# Binder design against a JAB domain-containing protein

The target is a JAB domain-containing protein from Brevibacillus gelatini.

Target sequence: MKMSKRLYWNETAVIGLSLDANHEREMLQECTKSFPNETGGILIGLYKQDNTIAEVTKISGPPKDSKHGRYTFYRGTLGLIELLDEYWEKHQQYYLGEWHFHPNGKPVPSHQDILQMKQIANSKRYNCPEPTLLIVGGHPKKQWTTSAYVFPKGKECITLPVWELGK

Starting minibinder sequence: STSERIAELKEQIVRLNKFMTGLDEIIDEMKDEMTPEELKAAKREVRTRILKHIAEVEQELREAEAAQ

Predicted structure:
């Protein structure tokens, strides 16, 4: 059975992020486990449609060395290099960005989130000049929403709203 | 600068055309329970919107080039 994908899309900038239902459910399971604290991980995948869409093919949960607070999340690094090496060697897939959980909050990046993503965009270590950030906001078992963002190096943040089709 | 704006508008048109090329596959992947009629309508609506957007960017490009 084919799993549906959700597209986060900015029509003006012509850039998007694609996430399937399995990865969304995996994120929500991690959010439930961490509630009421923030959590997150990284997004791995590839670019499709001649680099207009970043397709997520793997997410991580929080590395064991992460620090979780009610209003803060420091993403650790333990195990991430090995995961990225594995996906590059086996699948030619690579780092696309981050995902975060804002418990009881809006899926909007904080000032700290914005600074972190700009640092990633400028970092040669990540080699990802247009990193994405997916935020889950609210309560994972009640009412939750998601929003996505792209932080192109040297440019303003681009919002990627959920693309609603055909109804 | 004017030269930078012209380059940005040209790039935007290229990106819109690339998205148009893959539109049917993108929409097919997003909705696996749509009726054939709903899917056809969604594809038509998005294609119309993107074509309108391309025309608007092309007009902006012509104006920028004329001002150069």
């Amino acid at each position: 059975m084919k799993m549906s994908k959700r597209l986060y899309w900015n029509e003006t900038a012509v850039i998007g992020l694609s996430l399937d239902a399995n990865h969304e459910r995996e994120m929500l399971q991690e959010c439930t486990k961490s509630f009421p604290n923030e959590t997150g991980g990284i997004l791995i995948g590839l670019y499709k449609q001649d680099n207009t869409i970043a397709e997520v093919t793997k997410i991580s949960g929080p590395p064991k060395d992460s620090k979780h607070g009610r209003y803060t999340f420091y993403r650790g690094t333990l195990g991430l290099i090995e995961l990225l090496d594995e996906y590059w060697e086996k699948h030619q897939q690579y780092y696309l960005g981050e995902w975060h959980f804002h418990p009881n909050g809006k899926p909007v990046p904080s000032h700290q989130d914005i600074l972190q993503m700009k640092q990633i965009a400028n970092s040669k270590r990540y080699n990802c000049p247009e990193p994405t950030l997916l935020i889950v906001g609210g309560h994972p078992k009640k009412q939750w929403t998601t929003s996505a963002y792209v932080f192109p190096k040297g440019k303003e943040c681009i919002t990627l709203p959920v693309w609603e089709l055909g109804k | 600068s004017t030269s930078e704006r012209i380059a940005e508008l040209k790039e935007q048109i290229v990106r819109l055309n690339k998205f148009m090329t893959g539109l049917d596959e993108i929409i097919d992947e997003m909705k696996d329970e749509m009726t054939p009629e709903e899917l056809k309508a969604a594809k038509r609506e998005v294609r119309t919107r993107i074509l309108k957007h391309i025309a608007e960017v092309e007009q902006e490009l012509r104006e920028a080039e004329a001002a150069q």

All structures and outcomes here are computed predictions, not laboratory measurements.

## Along the two helices

The binder is first modified through L16R, and its predicted affinity holds about steady. In helix 1, L16 rests against target V14. Arginine keeps that contact, probably through its aliphatic stem, and adds a hydrogen bond to the backbone of target T12. However, binder Q12 loses its own bond to that backbone and binder I50 leaves target E11, so gains and losses may cancel. The starting design remains the template, the best design so far on which each variant is built.

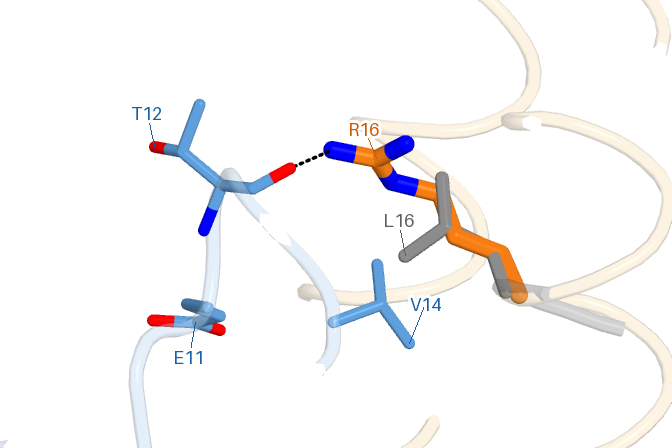
Binder mutation L16R near target E11, T12 and V14, with the old side chain in gray, the new one in orange and target residues in blue. Dashes in these pictures mark polar contacts in a single prediction; the text follows the consensus of the predictions, so the two can differ.

The next variant tries M30N, and modelled binding drops. Near the end of helix 1, M30 lies against target L7, W163 and L165, all hydrophobic. With asparagine, the binder cannot be placed reliably. A short, polar amide is probably a poor substitute for a long, flexible side chain that can mold itself to this greasy surface.

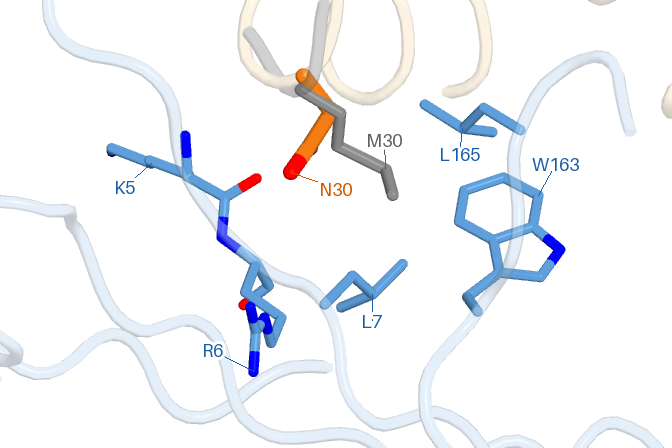
Binder mutation M30N with target K5, L7, W163 and L165.

Following H53R, the predicted complex is about equally stable. H53, in helix 2, touches E11 and T12 in a target loop. Arginine could in principle pair with the glutamate, but it makes no persistent contact with the target. The histidine's contacts therefore seem to contribute little in this template, which stays unchanged.

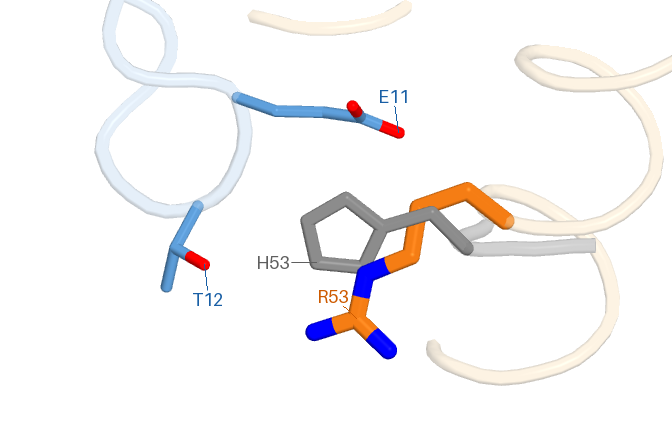
Binder mutation H53R beside target E11 and T12.

The binder is altered by T2I, and its predicted grip stays much as it was. T2 sits at the start of helix 1 and has no lasting contact with the target. The variant's placement is uncertain, however, so the tie is weak evidence, and the mutation is not kept.

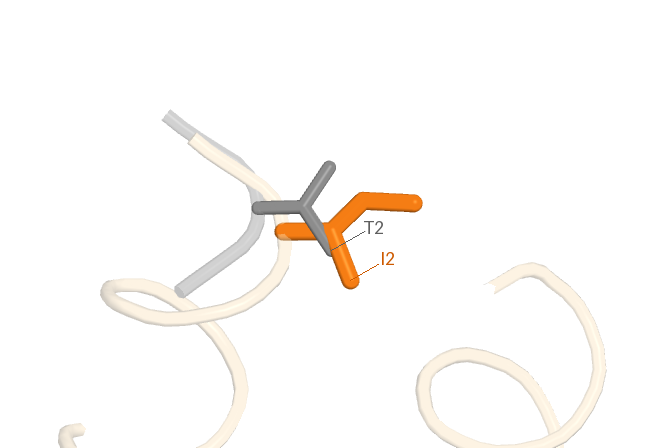
Binder mutation T2I, with no target residue close enough to be drawn.

With F19I in place, predicted binding falls. F19 projects from the middle of helix 1 onto target W9, I53 and W163, and no dependable binding arrangement emerges for the variant. Isoleucine is also hydrophobic, but it is smaller and branches close to the backbone. It probably cannot cover the surface that a flat aromatic ring does.

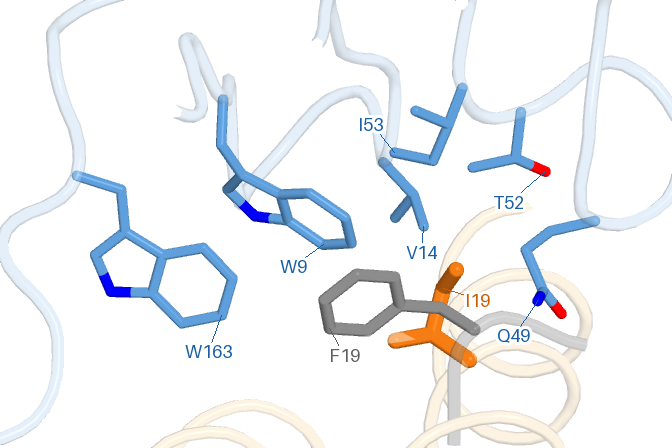
Binder mutation F19I among target W9, V14, I53 and W163.

## The middle of helix 1

Through K18Y, the binder's predicted affinity rises. K18 leans on target D50 without forming a salt bridge, and tyrosine leans on the same residue. Elsewhere, binder H53 gains a hydrogen bond to target E11, while binder R49 stops nestling against that glutamate but keeps their salt bridge. The contacts do not fully explain the gain, though a ring may offer the D50 loop a broader, firmer surface than a mobile lysine. This variant becomes the template.

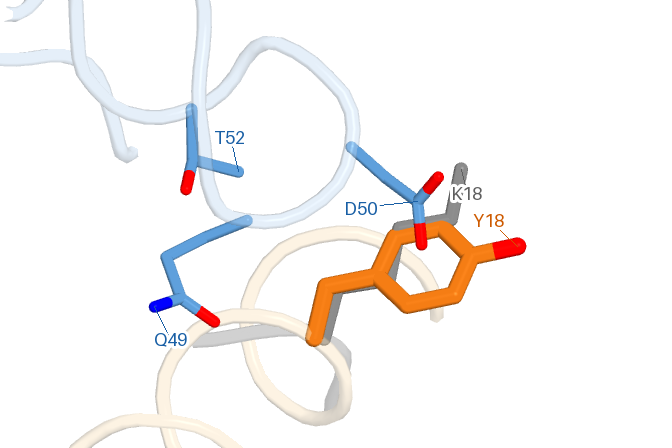
Binder mutation K18Y beside target Q49, D50 and T52.

F19L is tried on the new template, and modelled binding drops sharply. The phenylalanine's contacts with target W9, I53 and W163 give way to a complex with no well-defined arrangement. Leucine suits a helix better than isoleucine does, yet neither replaces the ring. The likely requirement is aromatic size and shape, beyond simple hydrophobicity.

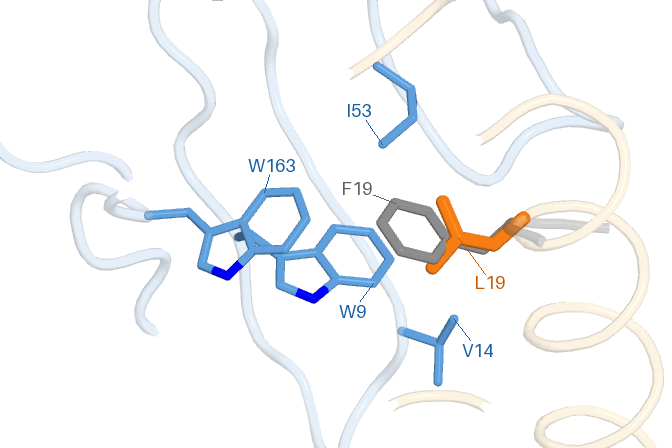
Binder mutation F19L among target W9, V14, I53 and W163.

Following R15H, the predicted complex is far less stable. In the template, binder R15 hydrogen-bonds to the backbone of target A13, V14 and N51 and lies along V14 and T52. With histidine, the binder finds no convincing position. Arginine's long stem and guanidinium group can reach several backbone carbonyls at once, which a short, mostly uncharged imidazole probably cannot.

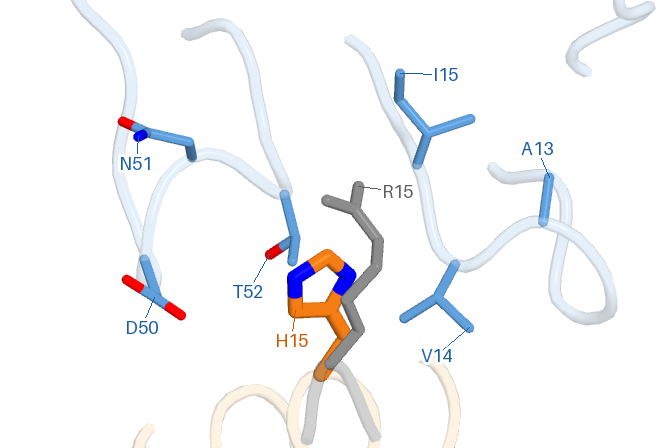
Binder mutation R15H with target A13, V14, N51 and T52.

## Facing the target loop at E11 and T12

The binder is altered by R49I, and its predicted grip loosens greatly. From helix 2, R49 forms a salt bridge with target E11 and a hydrogen bond to the backbone of target K167. Isoleucine can make neither, and the variant's position on the target is unresolved. It may be giving up polar contacts without gaining a useful fit in return, although one substitution cannot show that the charge is required.

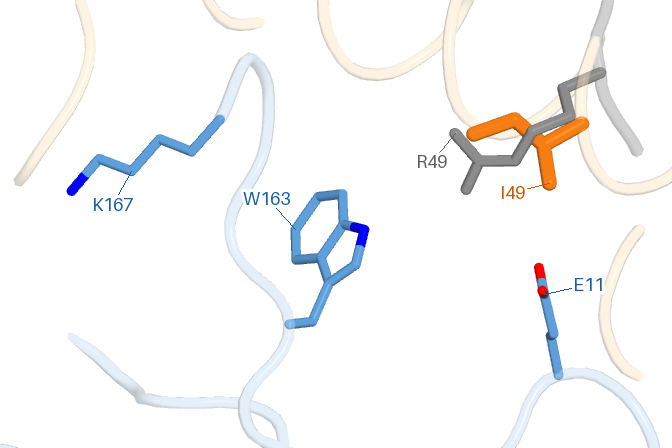
Binder mutation R49I near target E11, W163 and K167.

With Q12F in place, predicted binding falls. Binder Q12, in helix 1, hydrogen-bonds to the backbone of target T12. Phenylalanine has no polar group to offer, and the complex becomes ill defined. Since the L16R variant loses this glutamine's bond at no net cost, the trouble may lie partly in placing a bulky ring beside exposed backbone.

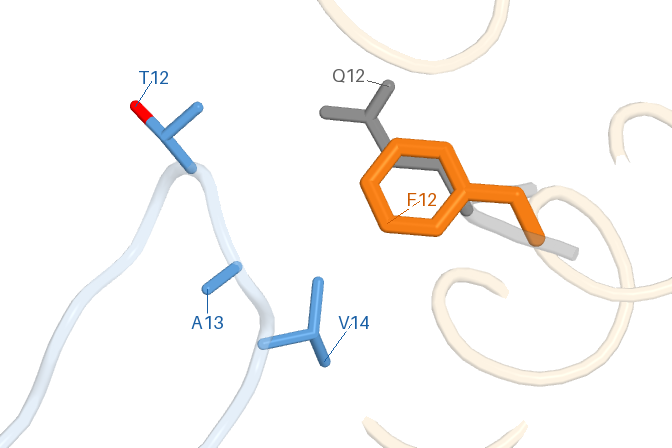
Binder mutation Q12F beside target T12, A13 and V14.

## Helix 1 beside target Q49, D50 and K5

Through G22F, the binder's predicted affinity falls. G22 only grazes target Q49, which might suggest a gap waiting to be filled. With phenylalanine there, however, no trustworthy complex is obtained. The helix probably passes too close to the target for a large ring: a residue with little contact can still matter by being small.

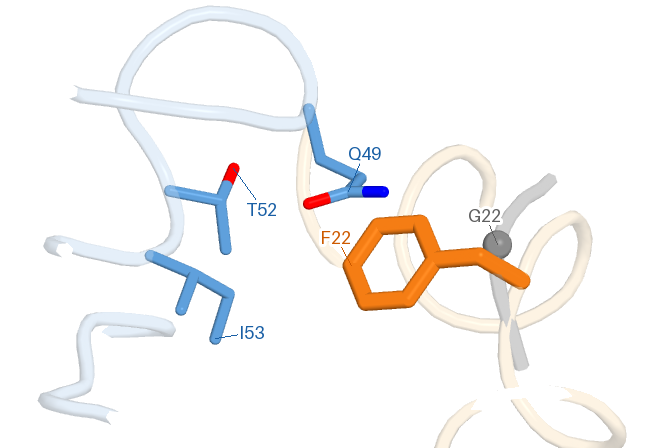
Binder mutation G22F facing target Q49, T52 and I53.

Another variant tries E29D, and modelled binding holds about steady. Near the end of helix 1, E29 lies against target K5, forming both a salt bridge and a backbone-to-backbone hydrogen bond, with the like charge of target E55 nearby. Aspartate preserves all of this, including the possible repulsion. Either length of acidic side chain seems to serve, and the template keeps E29.

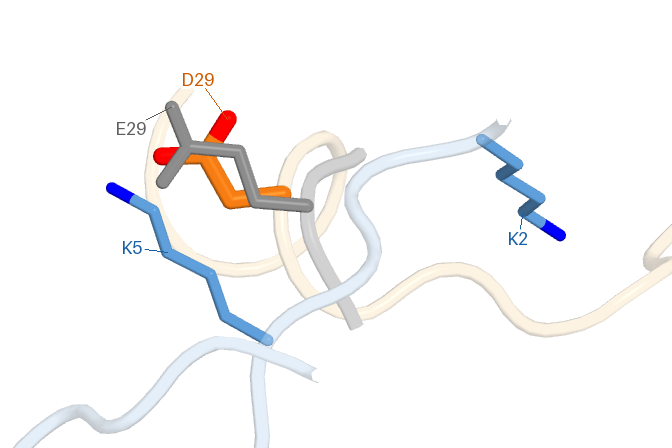
Binder mutation E29D near target K2 and K5.

Following Y18F, the predicted complex is about equally stable. Phenylalanine sits against target D50 just as tyrosine does. Because the two differ only by a hydroxyl, the comparison suggests that the ring accounts for the advantage over lysine at this binder position. The template retains Y18.

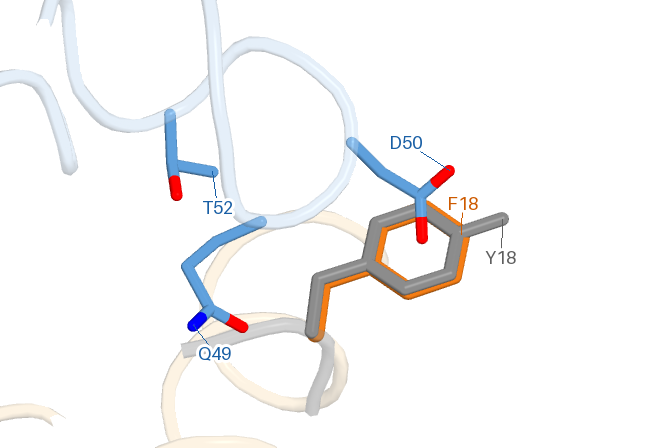
Binder mutation Y18F beside target Q49, D50 and T52.

## Helix 2 and the connecting loop

The binder is altered by R49P, and its predicted grip tightens greatly. The arginine's salt bridge to target E11 and hydrogen bond to the K167 backbone disappear. Proline instead fits against target W9 and E11, and the binder shifts on the target. Binder R15 gains a hydrogen bond to the backbone of target D50, Y18 reaches target Q49, and F19 reaches target E11. In exchange, binder Q12 loses its bond to target T12, F19 leaves target W163, and I26 leaves target I53.

Both isoleucine and proline remove the charge, with opposite outcomes, so removing it cannot alone explain either result. Proline's compact ring may suit the face of the tryptophan, or its tendency to bend a helix may let the binder settle differently. Proline is usually disruptive within a helix, so this is a lesson specific to the site. The variant becomes the template, now carrying K18Y and R49P.

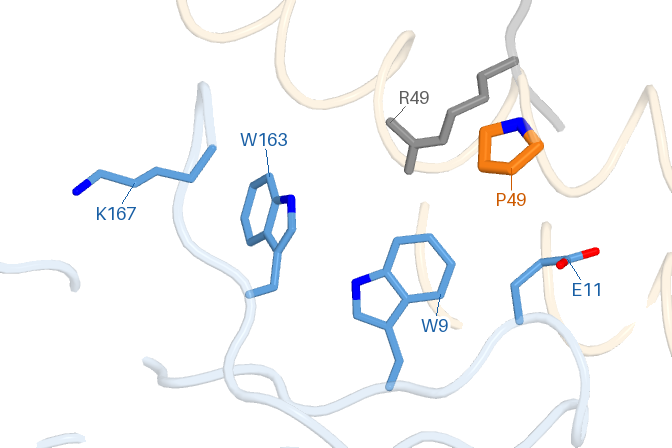
Binder mutation R49P with target W9, E11, W163 and K167.

With M34F in place, predicted binding stays about level. M34, in the loop between the helices, touches target M3. Phenylalanine reaches target L165 as well, and binder I26 picks up target L7 and I53. Meanwhile, binder R15 loses its bond to target D50, Y18 leaves target Q49, and F19 leaves target E11. Contacts appear to be redistributed without net benefit, and M34 stays.

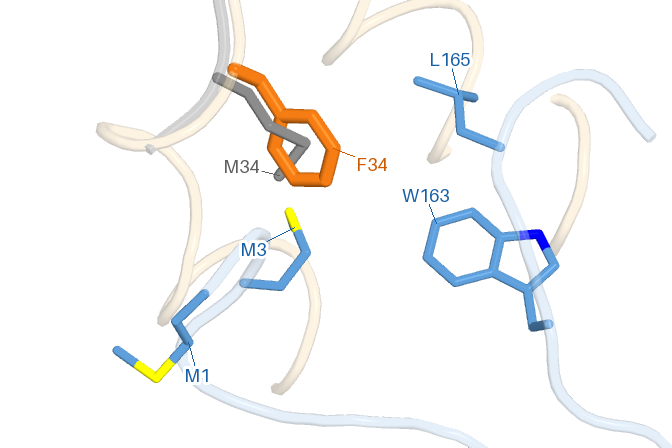
Binder mutation M34F near target M1, M3, W163 and L165.

## The target-facing sides of the helices

Through R15A, the binder's predicted affinity falls steeply. In this template, R15 hydrogen-bonds to the backbone of target V14 and D50 and rests along V14 and T52. The alanine variant adopts a different placement, with A15 against target E156. Together with the histidine result, this suggests that arginine's reach and hydrogen bonding help anchor the binder at its site.

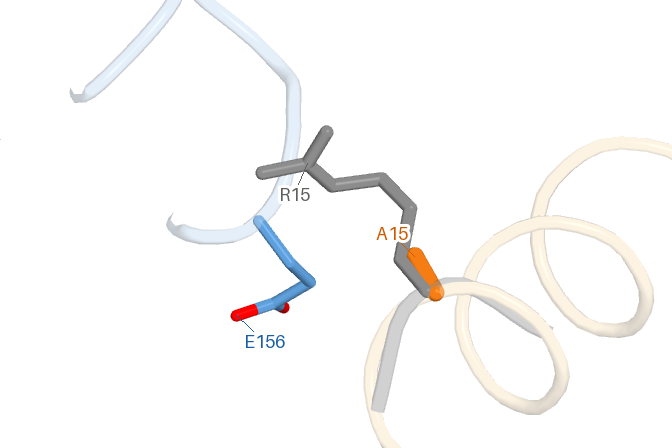
Binder mutation R15A near target E156, with the old binder laid onto the new pose.

L23R is tried, and modelled binding drops sharply. One helical turn from F19, binder L23 is seated against target L7, W9 and I53. The arginine variant yields no credible binding geometry. Pushing a long, charged side chain into this hydrophobic patch probably causes crowding and strips water from the charge without supplying a partner.

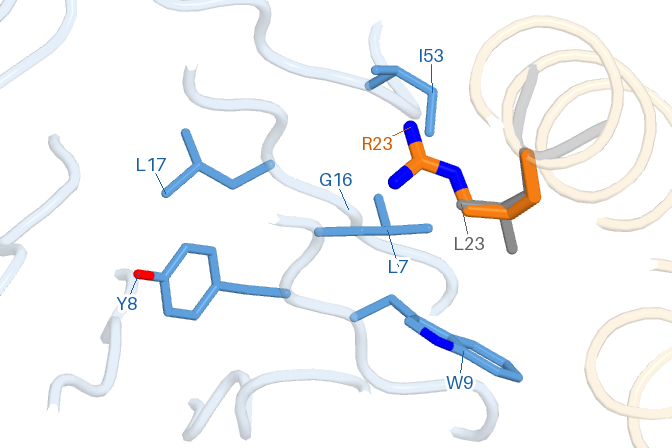
Binder mutation L23R near target L7, W9 and I53, with the variant laid onto the earlier design's pose.

Following I27V, the predicted complex is about equally stable. I27, in helix 1, touches target W163, and valine does so too despite being one carbon smaller. Binder I26 also gains contact with target L7, and binder V46 with target W163. Neighboring side chains may be making up for the lost bulk. The template keeps I27.

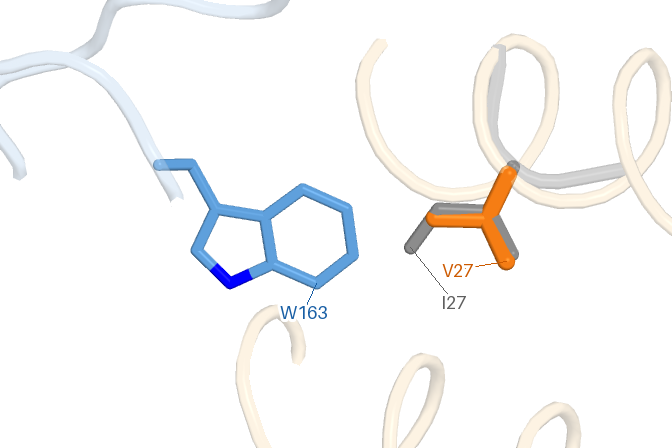
Binder mutation I27V against target W163.

The binder is altered by A41R, and its predicted grip stays much as it was. A41, in helix 2, only brushes target L165, whereas arginine lies against it. Binder I26 gains target L7 and I53, and binder I50 gains target W9. However, binder R15 loses its backbone bonds to target V14 and D50 and its contact with T52. The added hydrophobic contacts may offset that loss, and the mutation is not kept.

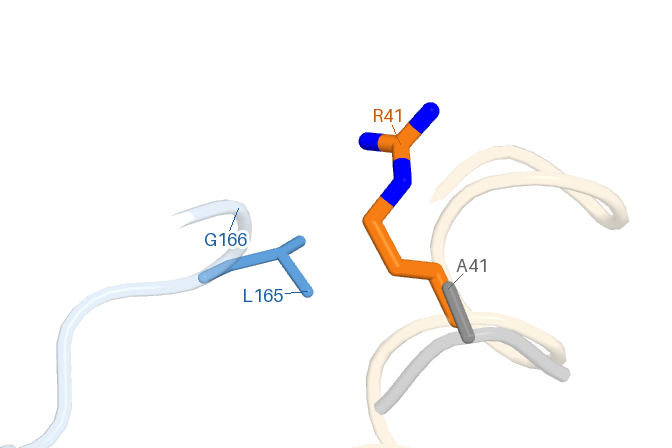
Binder mutation A41R beside target L165 and G166.

## The interface as a whole

The best design carries K18Y and R49P. It is predicted to bind far better than the starting design, and its interface is modelled with confidence.

Final binder sequence: STSERIAELKEQIVRLNYFMTGLDEIIDEMKDEMTPEELKAAKREVRTPILKHIAEVEQELREAEAAQ

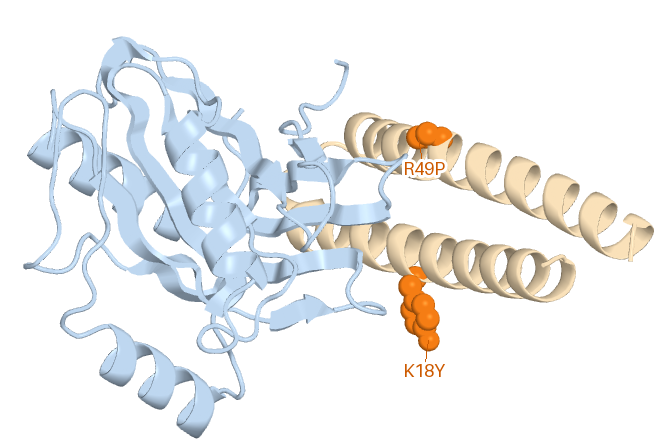
The whole final complex, with the target in pale blue, the binder in pale orange and the side chains that differ from the start as orange spheres.

The predictions favor a hydrophobic center on helix 1, covering the target's strand residues L7, W9, V14 and I53. Binder position 19 does best with phenylalanine, as neither leucine nor isoleucine substitutes for it. Position 23 favors leucine over a charged arginine. Position 30, which ends up against target M3 and K5, favors methionine over asparagine, although that comparison comes from the starting design.

Beside this center, the predictions favor arginine at binder position 15, where it can bond to the target's backbone, and an aromatic ring at position 18 against the Q49 and D50 loop. On helix 2, position 49 does best with proline against target W9 and E11, a benefit that isoleucine does not share. The margins are more forgiving: position 29 accepts either acidic residue opposite target K5, and position 27 accepts isoleucine or valine against target W163.

The changes to avoid, on these predictions, are shortening binder R15, removing the F19 ring, putting polar or charged groups on the hydrophobic patch, and adding bulky rings at binder positions 12 and 22. Extra contacts from larger side chains at positions 34 and 41 bring no predicted gain, so each new contact should be weighed against what changes across the rest of the interface.